Engineer: The target is a SET domain-containing protein from a Gemmatimonadota bacterium: MFLIPTYVGPSAIHGYGVFTAVPIAANTVIWQFVEGVDLRLSEGDLLAVPPQIRAPLRSYCYREESGAYVLCGDNAKFMNHSVRPSCDDDGVATVVPRDLPVGAELTCDYRAFDYDTINGRGEWFTATAAR

The starting design is a 79-residue minibinder: QELTLKEEMQRYAEGGDENNEFSAIEILVLYIKLLKRHRRDSGDSDESLESILSGLSSSPTLNPDARELIDLLLDFFKR

Computed backbone of the complex, before any changes:
């Protein structure tokens, strides 16, 4: 769950992205998993949706070390990937390492927290690497 | 302000002027929440997941991407 106000809008990176609605001071924690807002999904939970939407659904998830799929229940699911991200992620929380102005795009490096190495699928890199 | 999961789904399904893709993924998130709750509380819920989806599907103001998703979920659920 985002701990600061955000909005979704057109992104210069890819499609739509997430933007901060407030200035953010350096070293602010802006996201952490919140039970009841964010979802941990098993393979069985993925099979509970139509086959046609399983791949799109997984493209909004990241993979925990436990093997669970995490689907963010808020705007965080729309956060774009960047190799030079505005945010740092350690797999537990997302931190802004430097001051960000209002309207800055929030981005992270998915390689820092995604434990899923199912490269044969490609949806992770296709959806976010399009920039 | 606190809404039920059904009321949130209806807002996205009937929300009008934005990219319908966002509405579809938000409906899917809420469907998964309802499905997981239904598994925990089966026999306790006054309103079934099928009933909620059917009600949404009948809306005259349903956005196109939401309609497609809801109809797909209904078909899958009824199998």
């Amino acid at each position: 769950m985002f701990l600061i106000p955000t909005y979704v809008g057109p992104s210069a990176i890819h499609g739509y992205g997430v933007f901060t609605a407030v200035p953010i001071a350096a070293n602010t924690v802006i996201w952490q998993f919140v039970e009841g807002v964010d979802l941990r999904l098993s393979e069985g939970d993925l099979l509970a949706v139509p086959p046609q939407i399983r791949a799109p659904l997984r493209s909004y998830c990241y993979r925990e070390e436990s093997g669970a799929y995490v689907l963010c229940g808020d705007n965080a699911k729309f956060m774009n990937h960047s190799v030079r991200p505005s945010c740092d992620d350690d797999g537990v929380a997302t931190v802004v390492p430097r001051d960000l102005p209002v309207g800055a795009e929030l981005t992270c490096d998915y390689r820092a927290f995604d434990y899923d190495t199912i490269n044969g699928r490609g949806e992770w890199f296709t959806a976010t690497a399009a920039r | 302000q606190e809404l039920t999961l059904k009321e949130e789904m209806q807002r996205y399904a009937e929300g009008g002027d934005e990219n319908n893709e966002f509405s579809a993924i938000e409906i899917l998130v809420l469907y998964i929440k309802l499905l997981k709750r239904h598994r925990r509380d089966s026999g306790d819920s006054d309103e079934s997941l099928e009933s909620i989806l059917s009600g949404l599907s009948s809306s005259p103001t349903l956005n196109p991407d939401a309609r497609e998703l809801i109809d797909l979920l209904l078909d899958f659920f009824k199998r």

Where do they meet?

Analyst: The binder's second helix lies across a largely hydrophobic target surface that includes L39, L41, L57, Y60, L71 and F78, flanked by the charges of D45 and K77. Its fourth helix covers the target's stretch from A48 to I53. All structures and binding effects here are computed estimates that only experiments could confirm.

Engineer: Is F to H at position 76 a gain, a loss or neutral for binding?

Analyst: Neutral, by prediction. The binder's F76 rests against target A48, V49, P50 and P51, whereas histidine keeps only P50. The broader contact seems dispensable, and the parent sequence, our best so far, stays as it is.

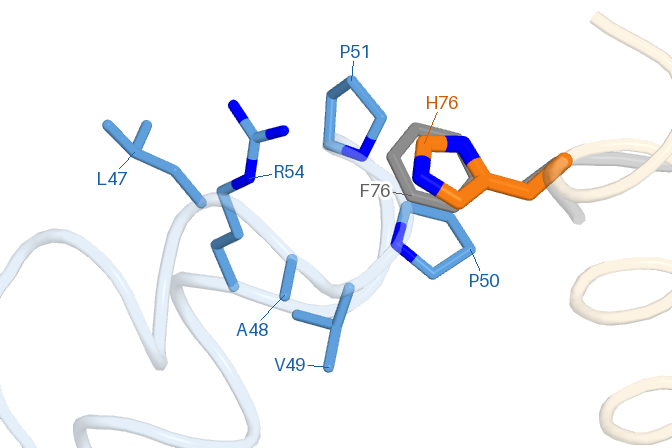
F to H at position 76 near target A48, V49 and P50, with the old side chain gray, the new one orange and target residues blue. In every panel, a dashed line is a polar contact in that particular model; the description keeps to bonds found in a majority of the models.

Engineer: Is binding worse or better with T to S at position 4?

Analyst: Neither; predicted binding is about the same. Neither residue makes lasting contact with the target from this loop, so the parent sequence stands.

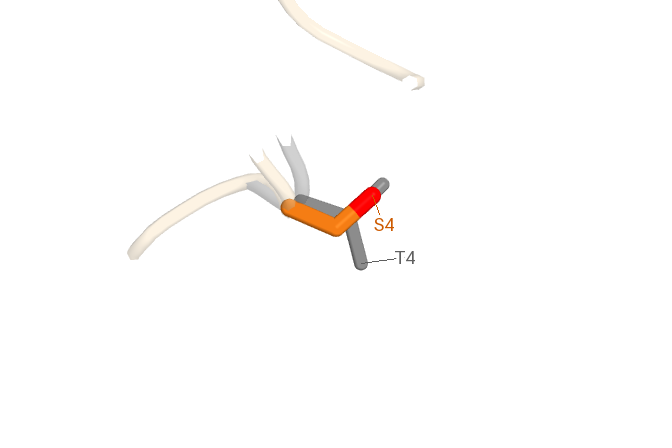
T to S at position 4, with no target residue close enough to draw.

Engineer: How do N to P at position 19, I to M at 25 and I to F at 32 affect the bound state?

Analyst: It is predicted to be stabilised, and this design becomes the parent sequence. Loop residue P19 keeps the contact with target Y16. In the second helix, M25 retains target Y60 and F78 and trades K77 for L57, while F32 retains L41, V49 and L57 and trades L39 for D45. A flexible methionine and a broad ring may fit this hydrophobic surface better, but no mutation can be credited alone.

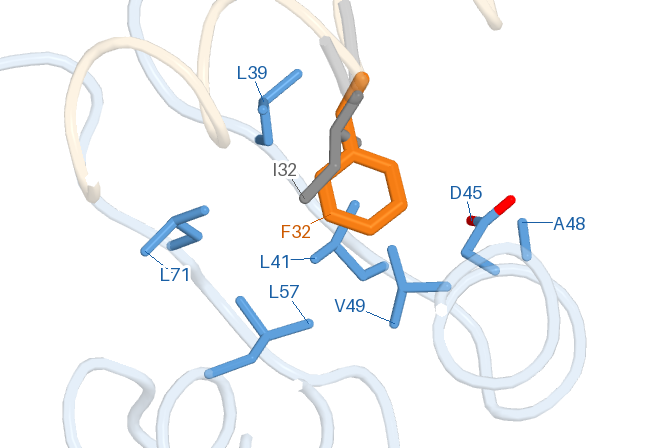
I to F at position 32, with target L39, L41, D45, V49 and L57.

Engineer: Are Y to R at position 31, K to H at 33 and L to N at 69 harmful or helpful to the complex?

Analyst: Very harmful in the prediction, which yields no reliable binding arrangement. In the parent sequence, Y31 and K33 hydrogen-bond to the target backbone at A48 and V37, and L69 touches target I53. Polar replacements for Y31 and L69 could weaken hydrophobic packing, though the cause is unresolved. The design is dropped.

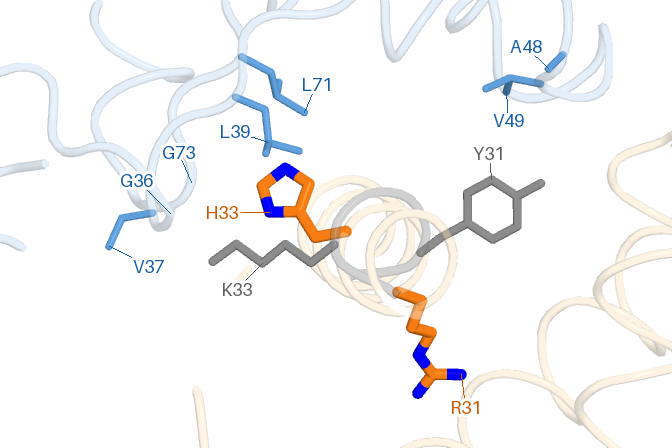
K to H at position 33 and Y to R at 31, with target V37, L39, A48 and V49.

Engineer: Does K to N at position 36 make a tighter or looser binder?

Analyst: Neither; predicted affinity roughly matches the parent sequence, which stays. The binder's K36 touches target L39, hydrogen-bonds to the R40 backbone and forms a salt bridge with D45. Asparagine only grazes L39. Those polar links may add little net benefit, since water competes for them.

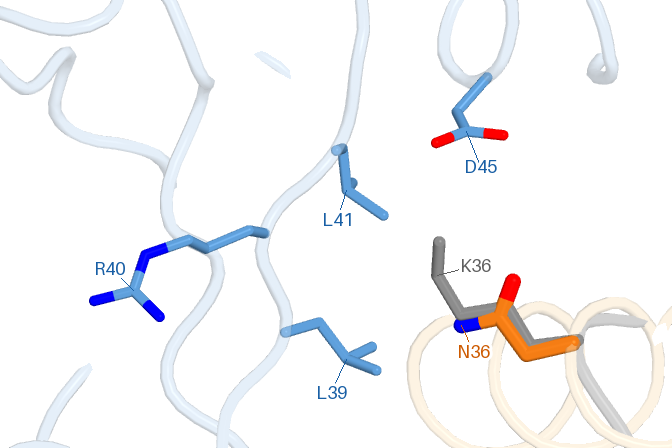
K to N at position 36, with target L39, R40 and D45.

Engineer: On the current parent sequence, is F to H at position 76 a gain, a loss or neutral?

Analyst: Neutral again, as modelled, so it is not adopted. Histidine gives up target V49, keeps A48 and P50, and hydrogen-bonds to the A48 backbone. Binder Y31 loses its own bond there, so the changes may offset each other.

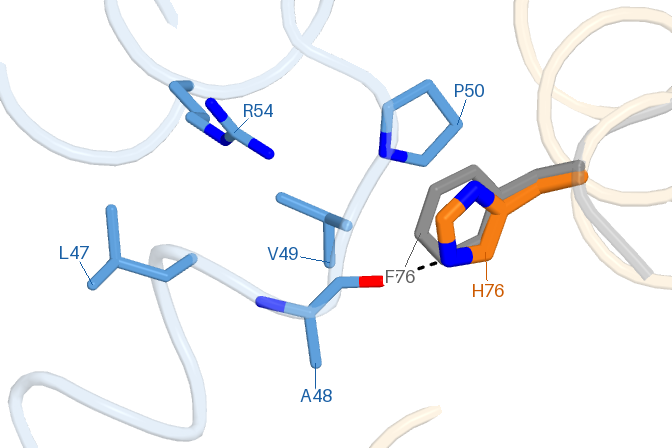
F to H at position 76, with target A48, V49 and P50.

Engineer: Is binding worse or better with M to F at position 25?

Analyst: Predicted binding is far worse, so M25 stays. Methionine lies against target L57, Y60 and F78; phenylalanine keeps only Y60 and adds K77. Hydrogen bonds from binder E21 to target Y60 and binder K33 to target V37 also vanish. This spot has accommodated isoleucine and methionine, but a rigid ring probably fits poorly and disturbs its neighbours.

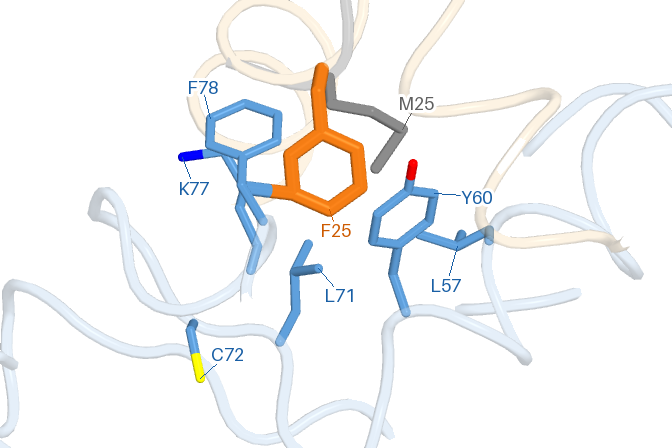
M to F at position 25, with target L57, Y60, K77 and F78.

Engineer: What do L to T at position 28, V to D at 29 and R to K at 39 do to the bound state?

Analyst: They are predicted to destabilise it severely, leaving its geometry uncertain, and are discarded. Binder L28 normally meets target I53 and L57, V29 meets L71 and K77, and R39 pairs with D45. Shrinking the leucine and placing a charge against a hydrophobic surface are both plausible causes.

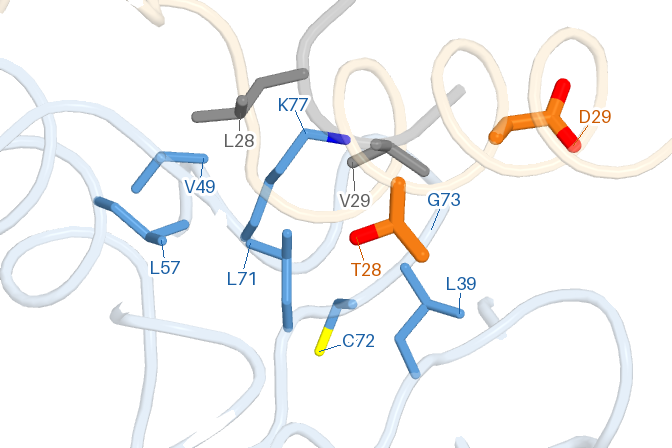
V to D at position 29 and L to T at 28, laid onto the earlier design's pose, with target L57, L71 and K77.

Engineer: Are E to N at position 26, K to R at 36 and F to H at 76 harmful or helpful?

Analyst: Helpful, the prediction says, and all three enter the parent sequence. N26 replaces a salt bridge to target K77 with a hydrogen bond and still touches F78. R36 keeps lysine's links to the target's R40 backbone and D45, while H76 bonds to the A48 backbone. Histidine alone was neutral, which suggests the benefit comes from the other mutations or the combination.

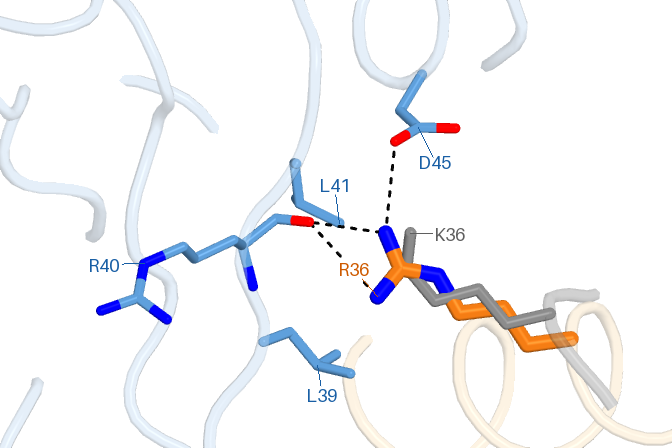
K to R at position 36, with target R40 and D45.

Engineer: Is the design with L to V at binder position 49 tighter or looser?

Analyst: Tighter, as computed, and it becomes the parent sequence. Neither side chain has a stable target contact from this third-helix position. Elsewhere, binder M25 gains target K77, and Y31 and L73 gain target V49, while a few other contacts lapse. The smaller residue may change how the binder's helices settle, but the contacts offer no direct explanation.

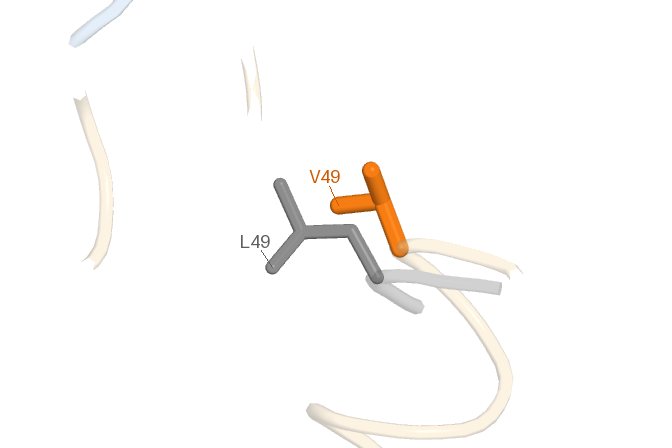
L to V at position 49, with no target residue near enough to show.

Engineer: Are E to L at position 2, K to Q at 33 and D to S at 65 a gain, a loss or neutral?

Analyst: A predicted loss, so they are left behind. Binder positions 2 and 65 have no persistent target contacts either way. K33 hydrogen-bonds to the backbone of target G36 and V37, whereas glutamine keeps only the V37 bond and shifts its packing to L39. That lost bond may matter, although the other mutations could act through the binder's fold.

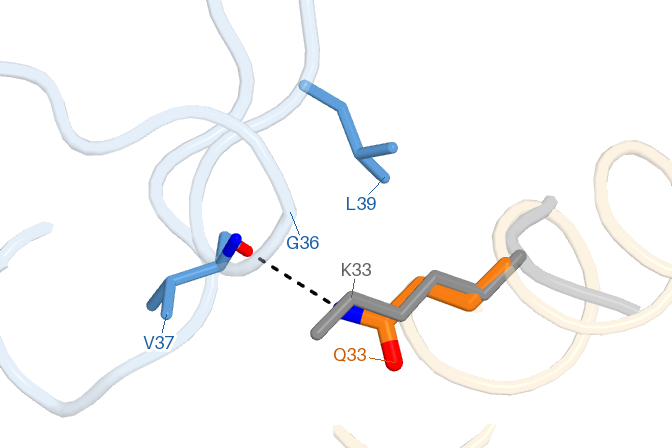
K to Q at position 33, with target G36, V37 and L39.

Engineer: Is binding worse or better with V to A at position 29, Y to F at 31 and K to Q at 33?

Analyst: Much worse in the model, and the parent sequence holds. Binder V29 touches target L71, G73 and K77, but alanine reaches only L71. F31 loses tyrosine's contact with target V49, and Q33 again lacks the G36 bond. Thinner packing along this helix is a likely contributor.

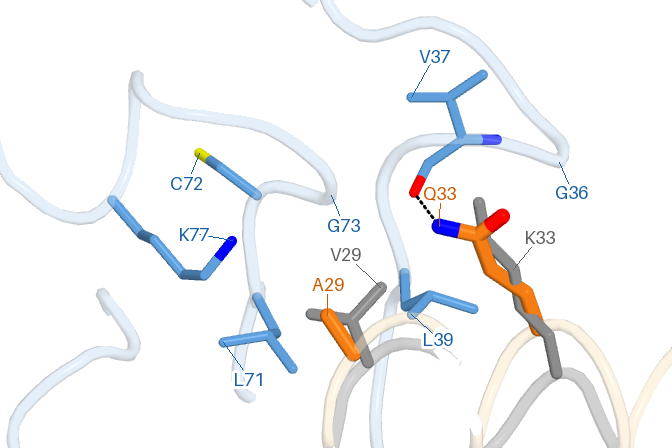
V to A at position 29 and K to Q at 33, with target G36, V37, L71, G73 and K77.

Engineer: How does the bound state respond to E to R at position 18, V to Y at 29 and L to F at 35?

Analyst: It is strongly destabilised in the prediction, so none is kept. R18 makes firmer contact with target V8, and F35 loses leucine's slight touch on A48. Y29 spreads onto target V37 and L39 and bonds to the V37 backbone, while binder K33 loses its bond there. The ring may crowd its neighbour; added contacts need not mean a better fit.

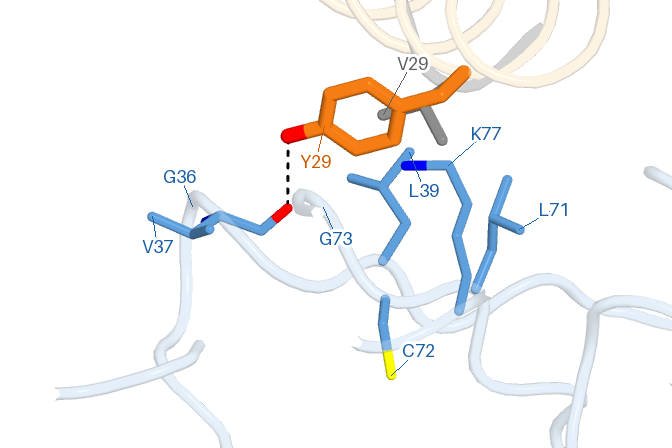
V to Y at position 29, with target V37, L39, L71 and G73.

Engineer: Are F to A at position 32, K to Q at 33 and L to T at 72 harmful or helpful?

Analyst: They are predicted to be very harmful, with no dependable placement of the binder, and are not retained. In the parent sequence, F32 spans target L39, L41, D45, V49 and L57, and L72 touches I53. Alanine would probably leave a central cavity, though the other mutations may share the blame.

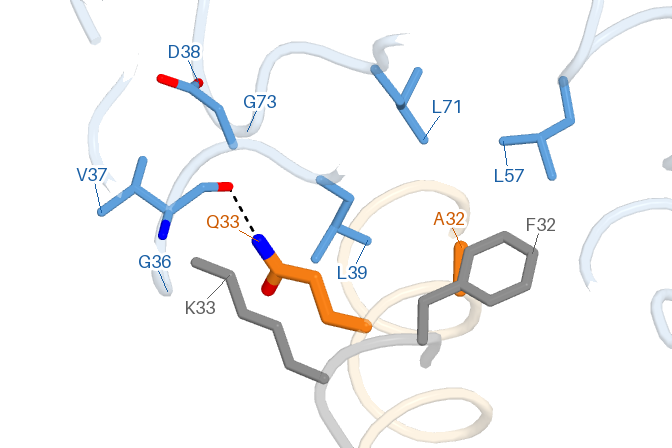
F to A at position 32 and K to Q at 33, with target G36, V37, L39 and L57.

Engineer: Is Y to F at position 31, on its own, tighter or looser?

Analyst: Looser, by prediction, so tyrosine stays. Both rings touch target V49, but binder H76 loses its contact with target A48 and its bond to the L47 backbone. Tyrosine's hydroxyl has no steady target bond in this parent sequence, so its benefit may be indirect.

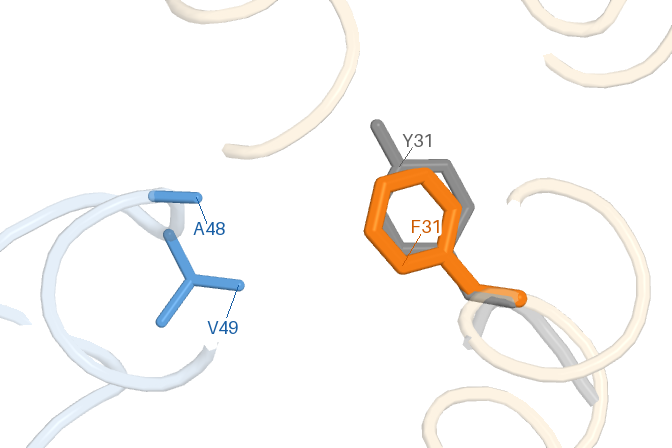
Y to F at position 31, with target A48 and V49.

Engineer: Are D to F at position 17, L to I at 69 and L to Y at 73 a gain, a loss or neutral?

Analyst: A large predicted loss, and the parent sequence is unchanged. F17 loses aspartate's faint contact with target Y16, and I69 still meets I53. Y73 extends from target V49 onto P50 and I53, while binder R39 loses its salt bridge to D45. The bulkier ring might displace the binder, but it is not tested alone.

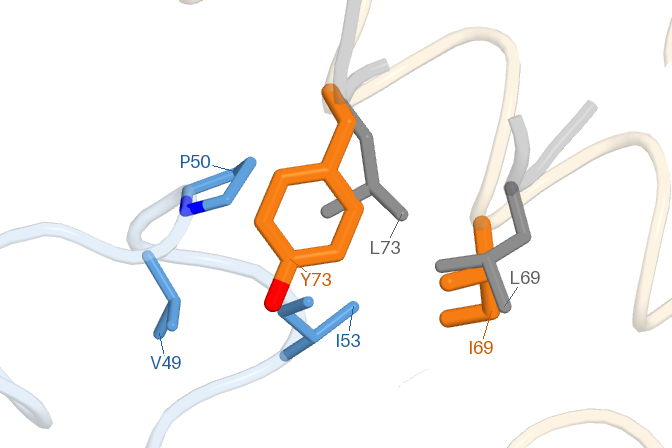
L to Y at position 73 and L to I at 69, with target V49, P50 and I53.

Engineer: Which design is best overall?

Analyst: The one carrying P19, M25, N26, F32, R36, V49 and H76. It is predicted to bind far better than the start, with a confidently modelled interface: QELTLKEEMQRYAEGGDEPNEFSAMNILVLYFKLLRRHRRDSGDSDESVESILSGLSSSPTLNPDARELIDLLLDHFKR

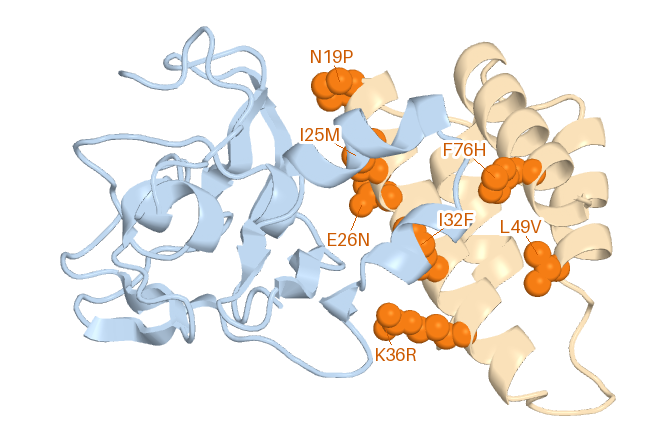
The final complex, with the target pale blue, the binder pale orange and side chains that differ from the start as orange spheres.

Engineer: What does this target want from a binder?

Analyst: The predictions favor a hydrophobic face on the binder's second helix: aromatic F22 against target Y16 and F78, flexible M25 against L57 and Y60, L28 against I53, compact V29 against L71, and broad F32 against L41 and V49. Leucines at binder positions 69, 72 and 73 extend that packing over target I53 and V49.

Around this, they favor polar partners: binder E21 for target Y60, N26 for K77, K33 and H76 for exposed backbone, and R36 and R39 for D45, although positions 36 and 76 tolerate alternatives. Away from the interface, valine is preferred to leucine at binder position 49.

Single mutations argue against phenylalanine at binder positions 25 and 31. Less certainly, because they come in groups, the predictions disfavor shrinking 28 or 32, replacing V29 or K33, and putting a large ring at 73.